Scientist: The target is a DUF4129 domain-containing protein from Actinomycetes, possibly just one domain of it: QLRADAERSARSGDWDEATVLRFRALARGLLERDLIDPAPGATAQSIARDISTAFPIESAAVRSAAASFDDVRYLRHPATEQSYSELAATDDRLVALRPELVIS

The starting design is a 77-residue minibinder: PSESEELLEEIFEQKDEVFDELSAQKDEEVEEAGGDEELIEKIEEKYQKKKEKLLRKLDEAFENGEDPDEVYEEALA

Where do they meet?

Colleague: The binder's first two helices cover target helices carrying Arg24, Arg28, Leu31, Arg49, Asp70, Arg73, Tyr74 and Leu75, plus the loop from Asp37 to Thr43. All structures and outcomes here are computed predictions, untested by experiment. Each design is compared with the baseline, the best so far.

Scientist: Assuming a design with glutamine in place of the binder's Asp59 were built, would it beat the baseline?

Colleague: Probably not; it is predicted to fall short. On helix 2, Asp59 hydrogen-bonds to the target's Thr43 and forms a salt bridge with Arg49. Glutamine keeps the Thr43 bond and reaches Gln45 and Ser46, but lacks the charge for the bridge, which may explain the drop.

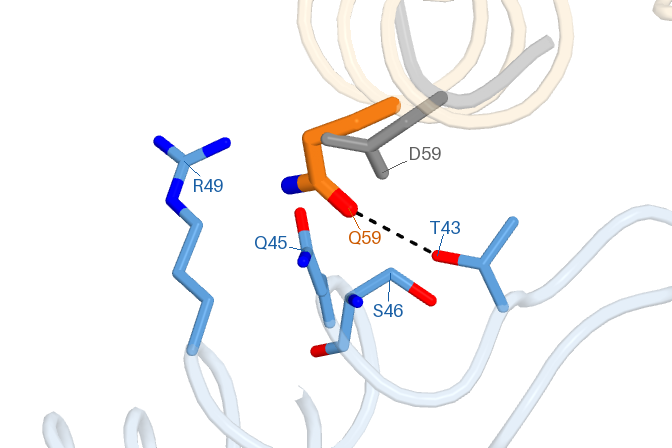
Glutamine in place of Asp59 near Thr43 and Arg49, with the old side chain gray, the new one orange and target residues blue. Only one of the repeated predictions is pictured each time, with dashes for its possible hydrogen bonds; some don't hold up in repeat predictions, and the text doesn't count them.

Scientist: Is glycine in place of the binder's Ser2 harmful or helpful?

Colleague: Neither, apparently. Position 2 precedes helix 1, and neither residue makes steady contact with the target. Serine stays.

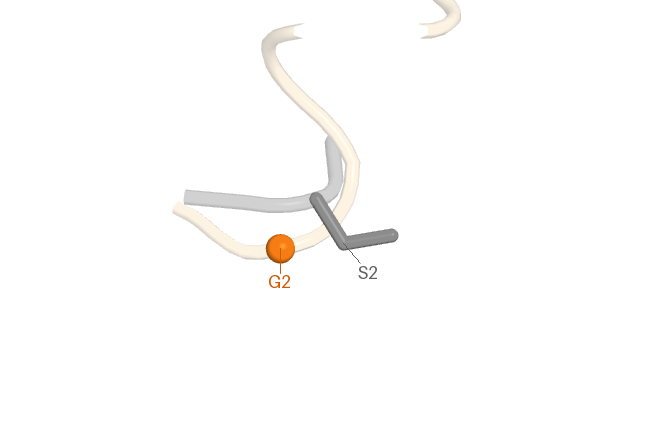
Glycine in place of Ser2, with no target residue close enough to draw.

Scientist: Say what glycine in place of the binder's Ser4 does to the interaction.

Colleague: Nothing notable; it is predicted to hold. Ser4, early in helix 1, rests against the target's Leu31, which glycine only grazes. That contact seems to contribute little, and the baseline is unchanged.

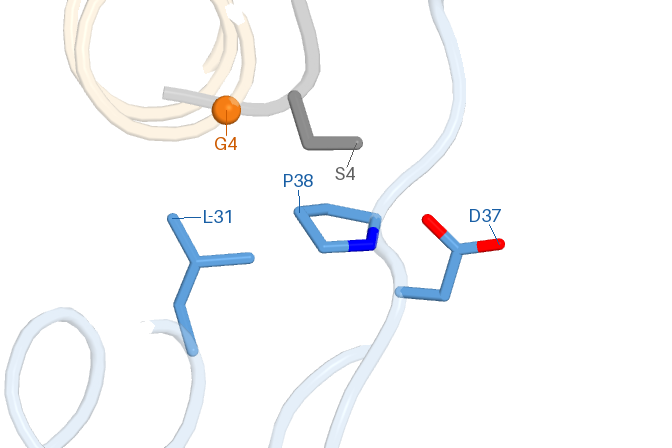
Glycine in place of Ser4, near the target's Leu31, Asp37 and Pro38.

Scientist: Comment on whether tyrosine in place of the binder's Asp59 favours or disfavours binding.

Colleague: It disfavours binding in the model. Tyrosine lies against the target's Gln45 and Ser46 and hydrogen-bonds to Arg49, but gives up the salt bridge and the Thr43 bond. Again, a larger neutral residue seems a poor substitute for the acid.

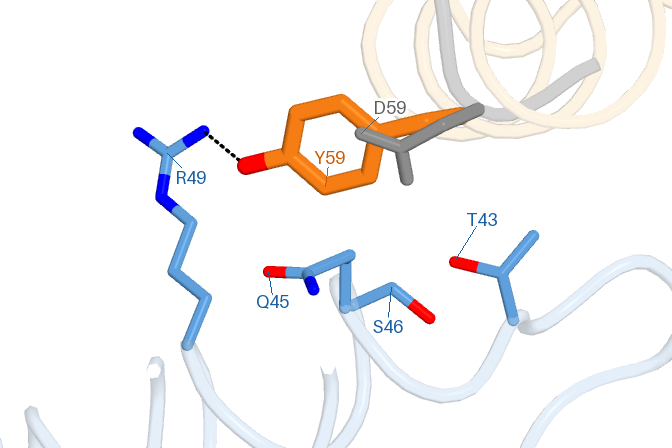
Tyrosine in place of Asp59, near the target's Thr43, Gln45, Ser46 and Arg49.

Scientist: Would phenylalanine in place of the binder's Leu55 beat the baseline?

Colleague: Probably not; weaker binding is expected. Both side chains reach from helix 2 to the target's Asp70, Tyr74 and Leu75. With the ring present, though, the binder's Gln48 and Glu52 lose hold of Leu75, suggesting that the extra bulk displaces neighbouring contacts.

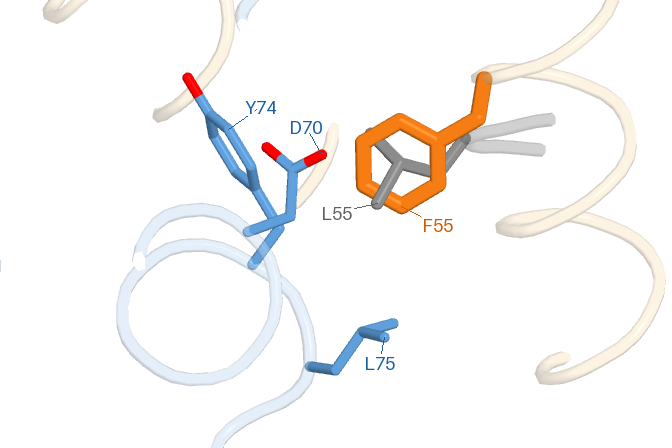
Phenylalanine in place of Leu55, near the target's Asp70, Tyr74 and Leu75.

Scientist: Are tryptophan in place of the binder's Phe12 and glutamate in place of its Asp67 harmful or helpful together?

Colleague: Helpful, by prediction, so both enter the baseline. Phe12, on helix 1, nestles among the target's Phe23, Arg24, Ala27, Ile47 and Phe69. Tryptophan trades Ala27 for Ala44, and its backbone hydrogen-bonds to Tyr74. Loop position 67 has no lasting target contact either way. The larger ring may fill the site better, but the mutations come together, so neither can take the credit alone.

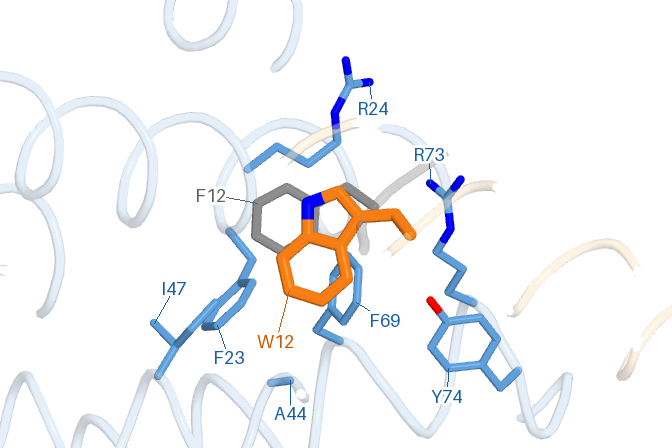
Tryptophan in place of Phe12, near the target's Phe23, Arg24, Ala44, Ile47, Phe69 and Tyr74.

Scientist: What do methionine in place of the binder's Gln48 and leucine in place of its Asp59 do to the interaction?

Colleague: They are predicted to loosen it greatly. Gln48, on helix 2, hydrogen-bonds to the target's His77, while Asp59 holds Thr43 and Arg49. Hydrophobic replacements are ill suited to those polar partners, but the model cannot place this binder reliably, so there are no new contacts to interpret.

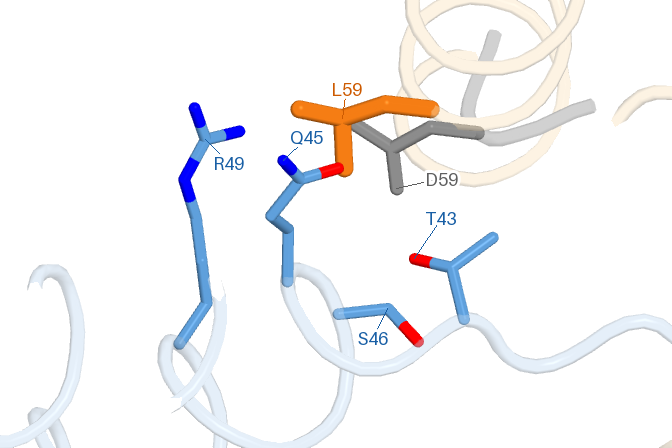
Leucine in place of Asp59, near the target's Thr43 and Arg49.

Scientist: Do serine in place of the binder's Gln48 and glutamine in place of its Lys51 favour binding?

Colleague: They disfavour it, in the prediction. Glutamine removes the positive charge that Lys51, also on helix 2, holds near the target's Arg76, but only brushes Tyr74 and Leu75. The short serine loses the His77 bond, and the binder's Trp12 loses Ala44 and Tyr74. Those losses may outweigh any relief from repulsion.

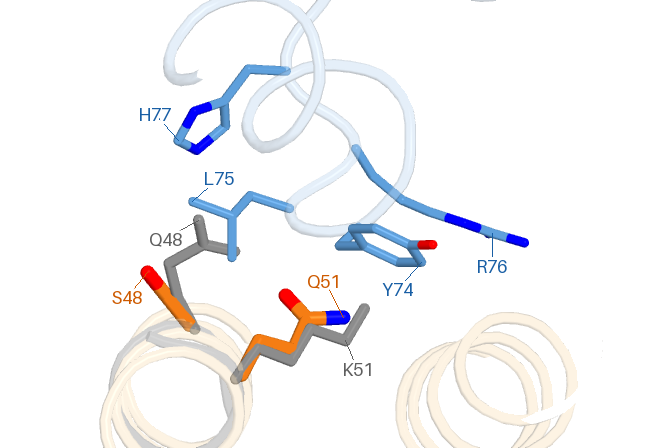
Serine in place of Gln48 and glutamine in place of Lys51, near the target's Tyr74, Leu75, Arg76 and His77.

Scientist: Suppose the binder had phenylalanine in place of Leu55 and arginine in place of Glu63. Would it beat the baseline?

Colleague: Probably not; it is predicted to fall far short, with no dependable bound arrangement. Glu63, on helix 2, forms a salt bridge with the target's Arg49, and arginine there would plausibly be repelled. But phenylalanine at 55 is already unfavourable alone in the starting design, so the charge reversal may not account for everything.

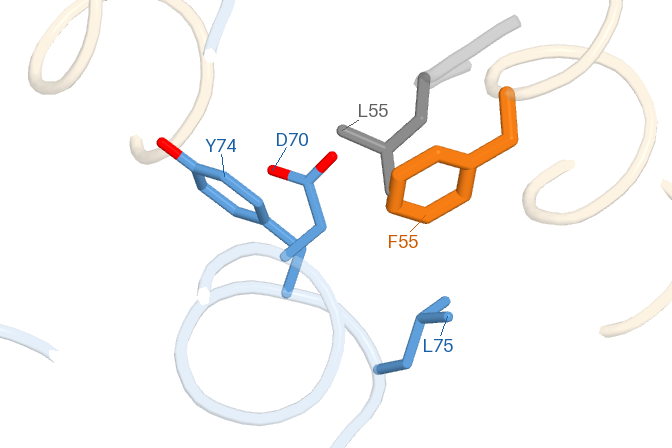
Phenylalanine in place of Leu55, beside the target's Asp70, Tyr74 and Leu75.

Scientist: Is glutamate in place of the binder's Ser23 harmful or helpful?

Colleague: Harmful, apparently. Ser23, on helix 1, hardly reaches the target's Arg76, whereas glutamate lies against it and forms a salt bridge. The binder's Trp12 loses Ala44, but the contacts don't clearly explain the result. An added salt bridge is no guarantee of improvement.

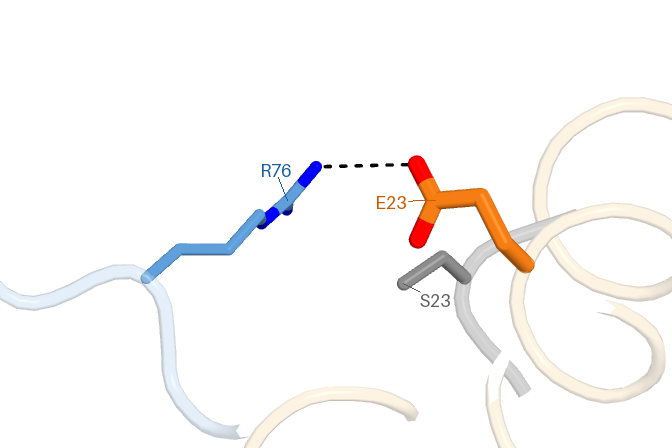
Glutamate in place of Ser23, near the target's Arg76.

Scientist: Say what asparagine in place of the binder's Phe62 does to the interaction.

Colleague: It is predicted to tighten it, and joins the baseline. Phe62, late in helix 2, covers the target's Ala39, Gly41, Ala42 and Ser46. Asparagine instead hydrogen-bonds to the Gly41 backbone and to Arg49, so this spot may suit an amide better than a ring. Helix 1 contacts also shift: the binder's Lys15 gains a salt bridge with the target's Asp70, and its Asp16 one with Arg24.

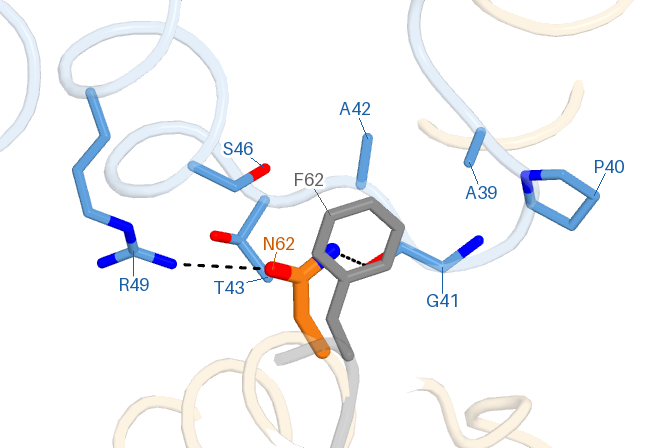
Asparagine in place of Phe62, near the target's Ala39, Gly41, Ala42, Ser46 and Arg49.

Scientist: Comment on leucine in place of the binder's Phe19 together with valine in place of its Asn62.

Colleague: The pair disfavours binding in the model. Leucine, on helix 1, still meets the target's Tyr74. Valine touches Gly41 and Ser46, but its side chain cannot make asparagine's hydrogen bonds. That fits a polar preference at 62, though the smaller residue at 19 could also contribute.

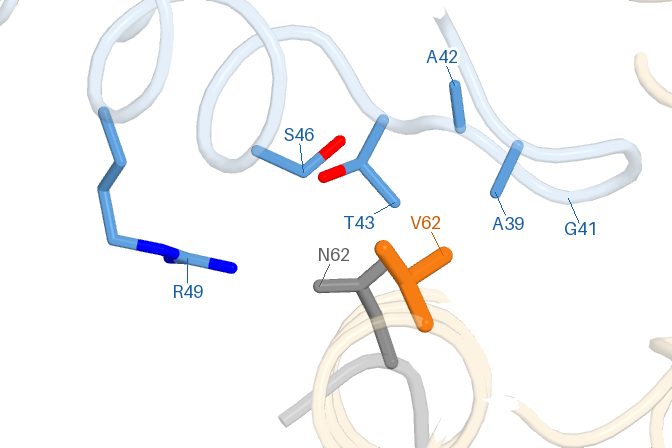
Valine in place of Asn62, near the target's Gly41, Ser46 and Arg49.

Scientist: Would a design with glycine in place of the binder's Asp59 outdo the baseline?

Colleague: Probably not; it is expected to bind far more weakly. Glycine scarcely reaches the target's Thr43 and has nothing to offer Arg49, and the binder's Glu63 loses Arg49 too. Every replacement tried at 59 removes the charge, which points to that salt bridge as an anchor. Glycine may also destabilise the helix.

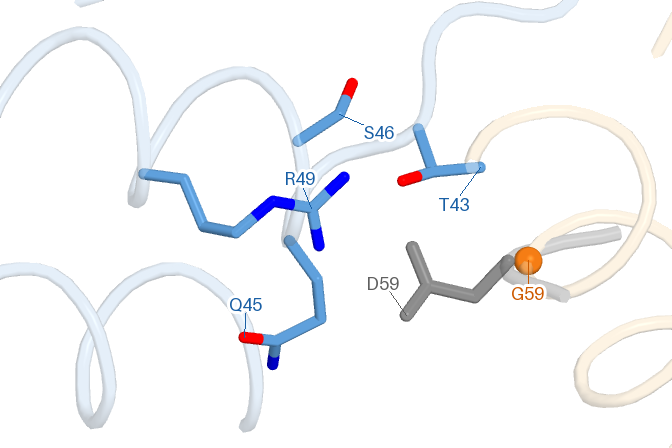
Glycine in place of Asp59, near the target's Thr43 and Arg49.

Scientist: Is glutamate in place of the binder's Asp16 harmful or helpful?

Colleague: Very harmful, according to the prediction. From helix 1, Asp16 forms salt bridges with the target's Arg24 and Arg73 and hydrogen-bonds to Tyr74. Glutamate has the same charge but keeps only Arg73. Its extra carbon probably puts the acid out of position for the other partners.

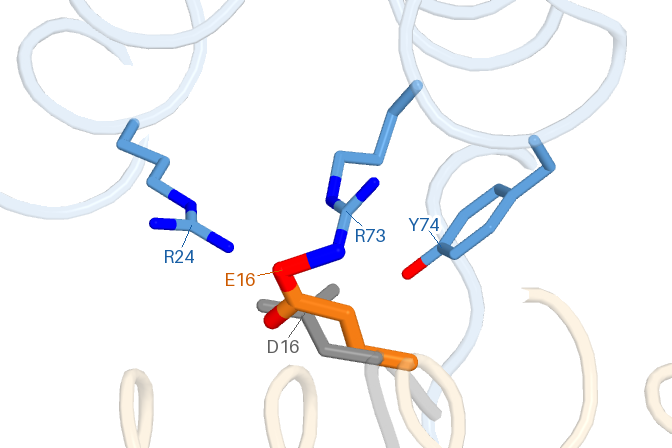
Glutamate in place of Asp16, near the target's Arg24, Arg73 and Tyr74.

Scientist: What does alanine in place of the binder's Lys15 do to the interaction?

Colleague: It is predicted to tighten it greatly, and this becomes the baseline. Lys15, on helix 1, bridges to the target's Asp70 and lies against Tyr74. Alanine keeps only Tyr74, while the binder's Trp12 picks up Ala27. The contacts alone don't explain so large a gain. Perhaps confining a long, charged side chain costs more than its salt bridge repays.

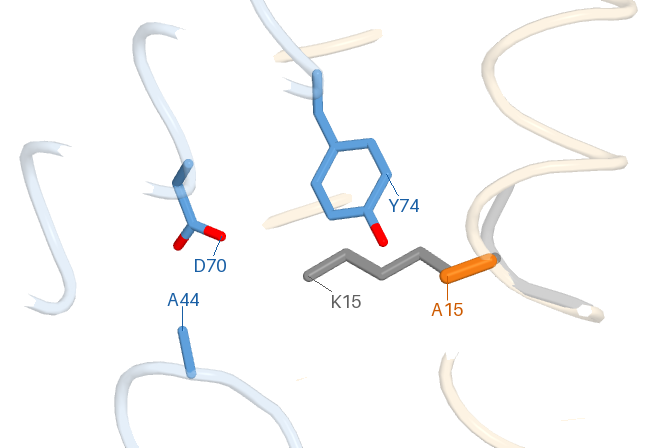
Alanine in place of Lys15, near the target's Ala44, Asp70 and Tyr74.

Scientist: Do isoleucine in place of the binder's Leu8 and phenylalanine in place of its Trp12 favour or disfavour binding?

Colleague: They disfavour it, as modelled. Leu8, on helix 1, meets the target's Ala27 and Leu31, and isoleucine adds Arg24 and Arg28. Phenylalanine keeps Arg24 but exchanges Ala27 for Ile47 and Phe69. Touching more residues need not mean fitting better, and the drop can't be assigned to either mutation.

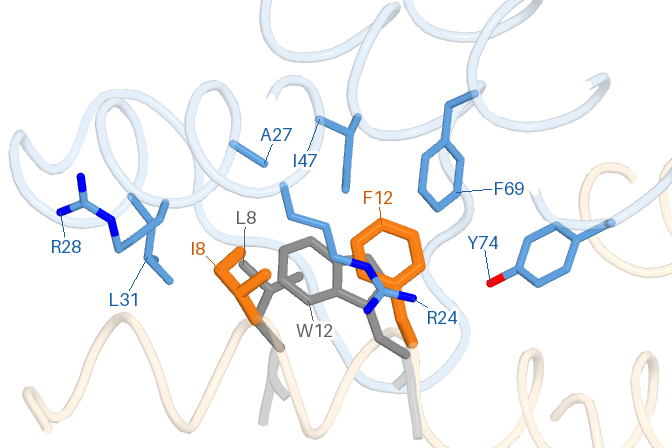
Isoleucine in place of Leu8 and phenylalanine in place of Trp12, near the target's Arg24, Ala27, Leu31, Ile47 and Phe69.

Scientist: Assuming the binder were built with alanine in place of Asp16, would it beat the baseline?

Colleague: Probably not; it is predicted to fall far short. Alanine touches the target's Tyr74 but loses the hydrogen bond to it and the bridges to Arg24 and Arg73. Taken with the glutamate result, this suggests that the position needs both aspartate's charge and its length.

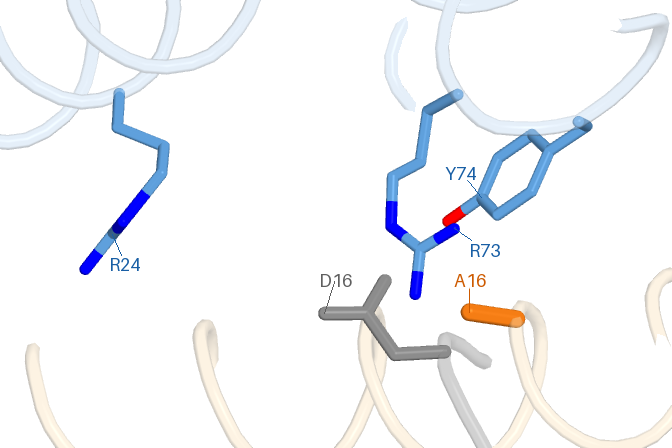
Alanine in place of Asp16, near the target's Arg24, Arg73 and Tyr74.

Scientist: Which design is best overall?

Colleague: The one carrying Trp12, Ala15, Asn62 and Glu67. It has a confidently modelled interface and is predicted to bind far better than the start: PSESEELLEEIWEQADEVFDELSAQKDEEVEEAGGDEELIEKIEEKYQKKKEKLLRKLDEANENGEEPDEVYEEALA

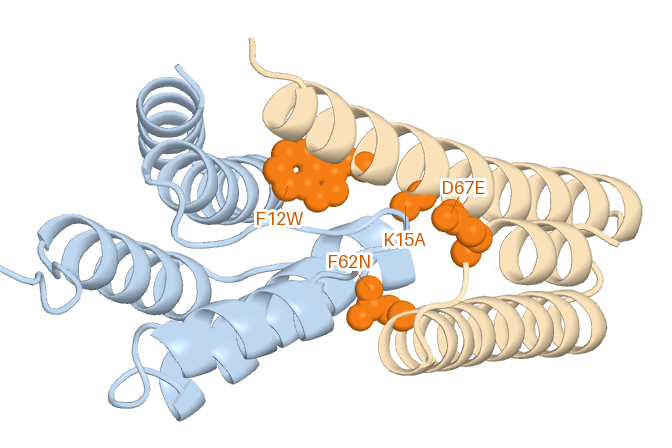
The final complex, with the target pale blue, the binder pale orange and side chains that differ from the start as orange spheres.

Scientist: So what does this target want from a binder?

Colleague: The predictions favour precisely placed acids facing its arginines. The binder's Asp16 engages Arg24, Arg73 and Tyr74, and its Asp59 holds Thr43 and Arg49, with Glu63 alongside. They also favour a small residue at binder position 15 against Tyr74, and asparagine at 62 for the Gly41 backbone and Arg49.

Hydrophobic contact comes from the binder's Leu8 and Trp12 near the target's Ala27, Phe19 against Tyr74, and Leu55 against Leu75, though the evidence for 8, 12 and 19 comes only from paired mutations. Binder positions 2 and 4 tolerate glycine.

The predictions argue against removing the charge at 16 or 59, lengthening Asp16, or putting phenylalanine at 55. Nor do they reward salt bridges for their own sake: the binder fares better without Lys15 pairing with the target's Asp70, and without a glutamate at 23 pairing with Arg76.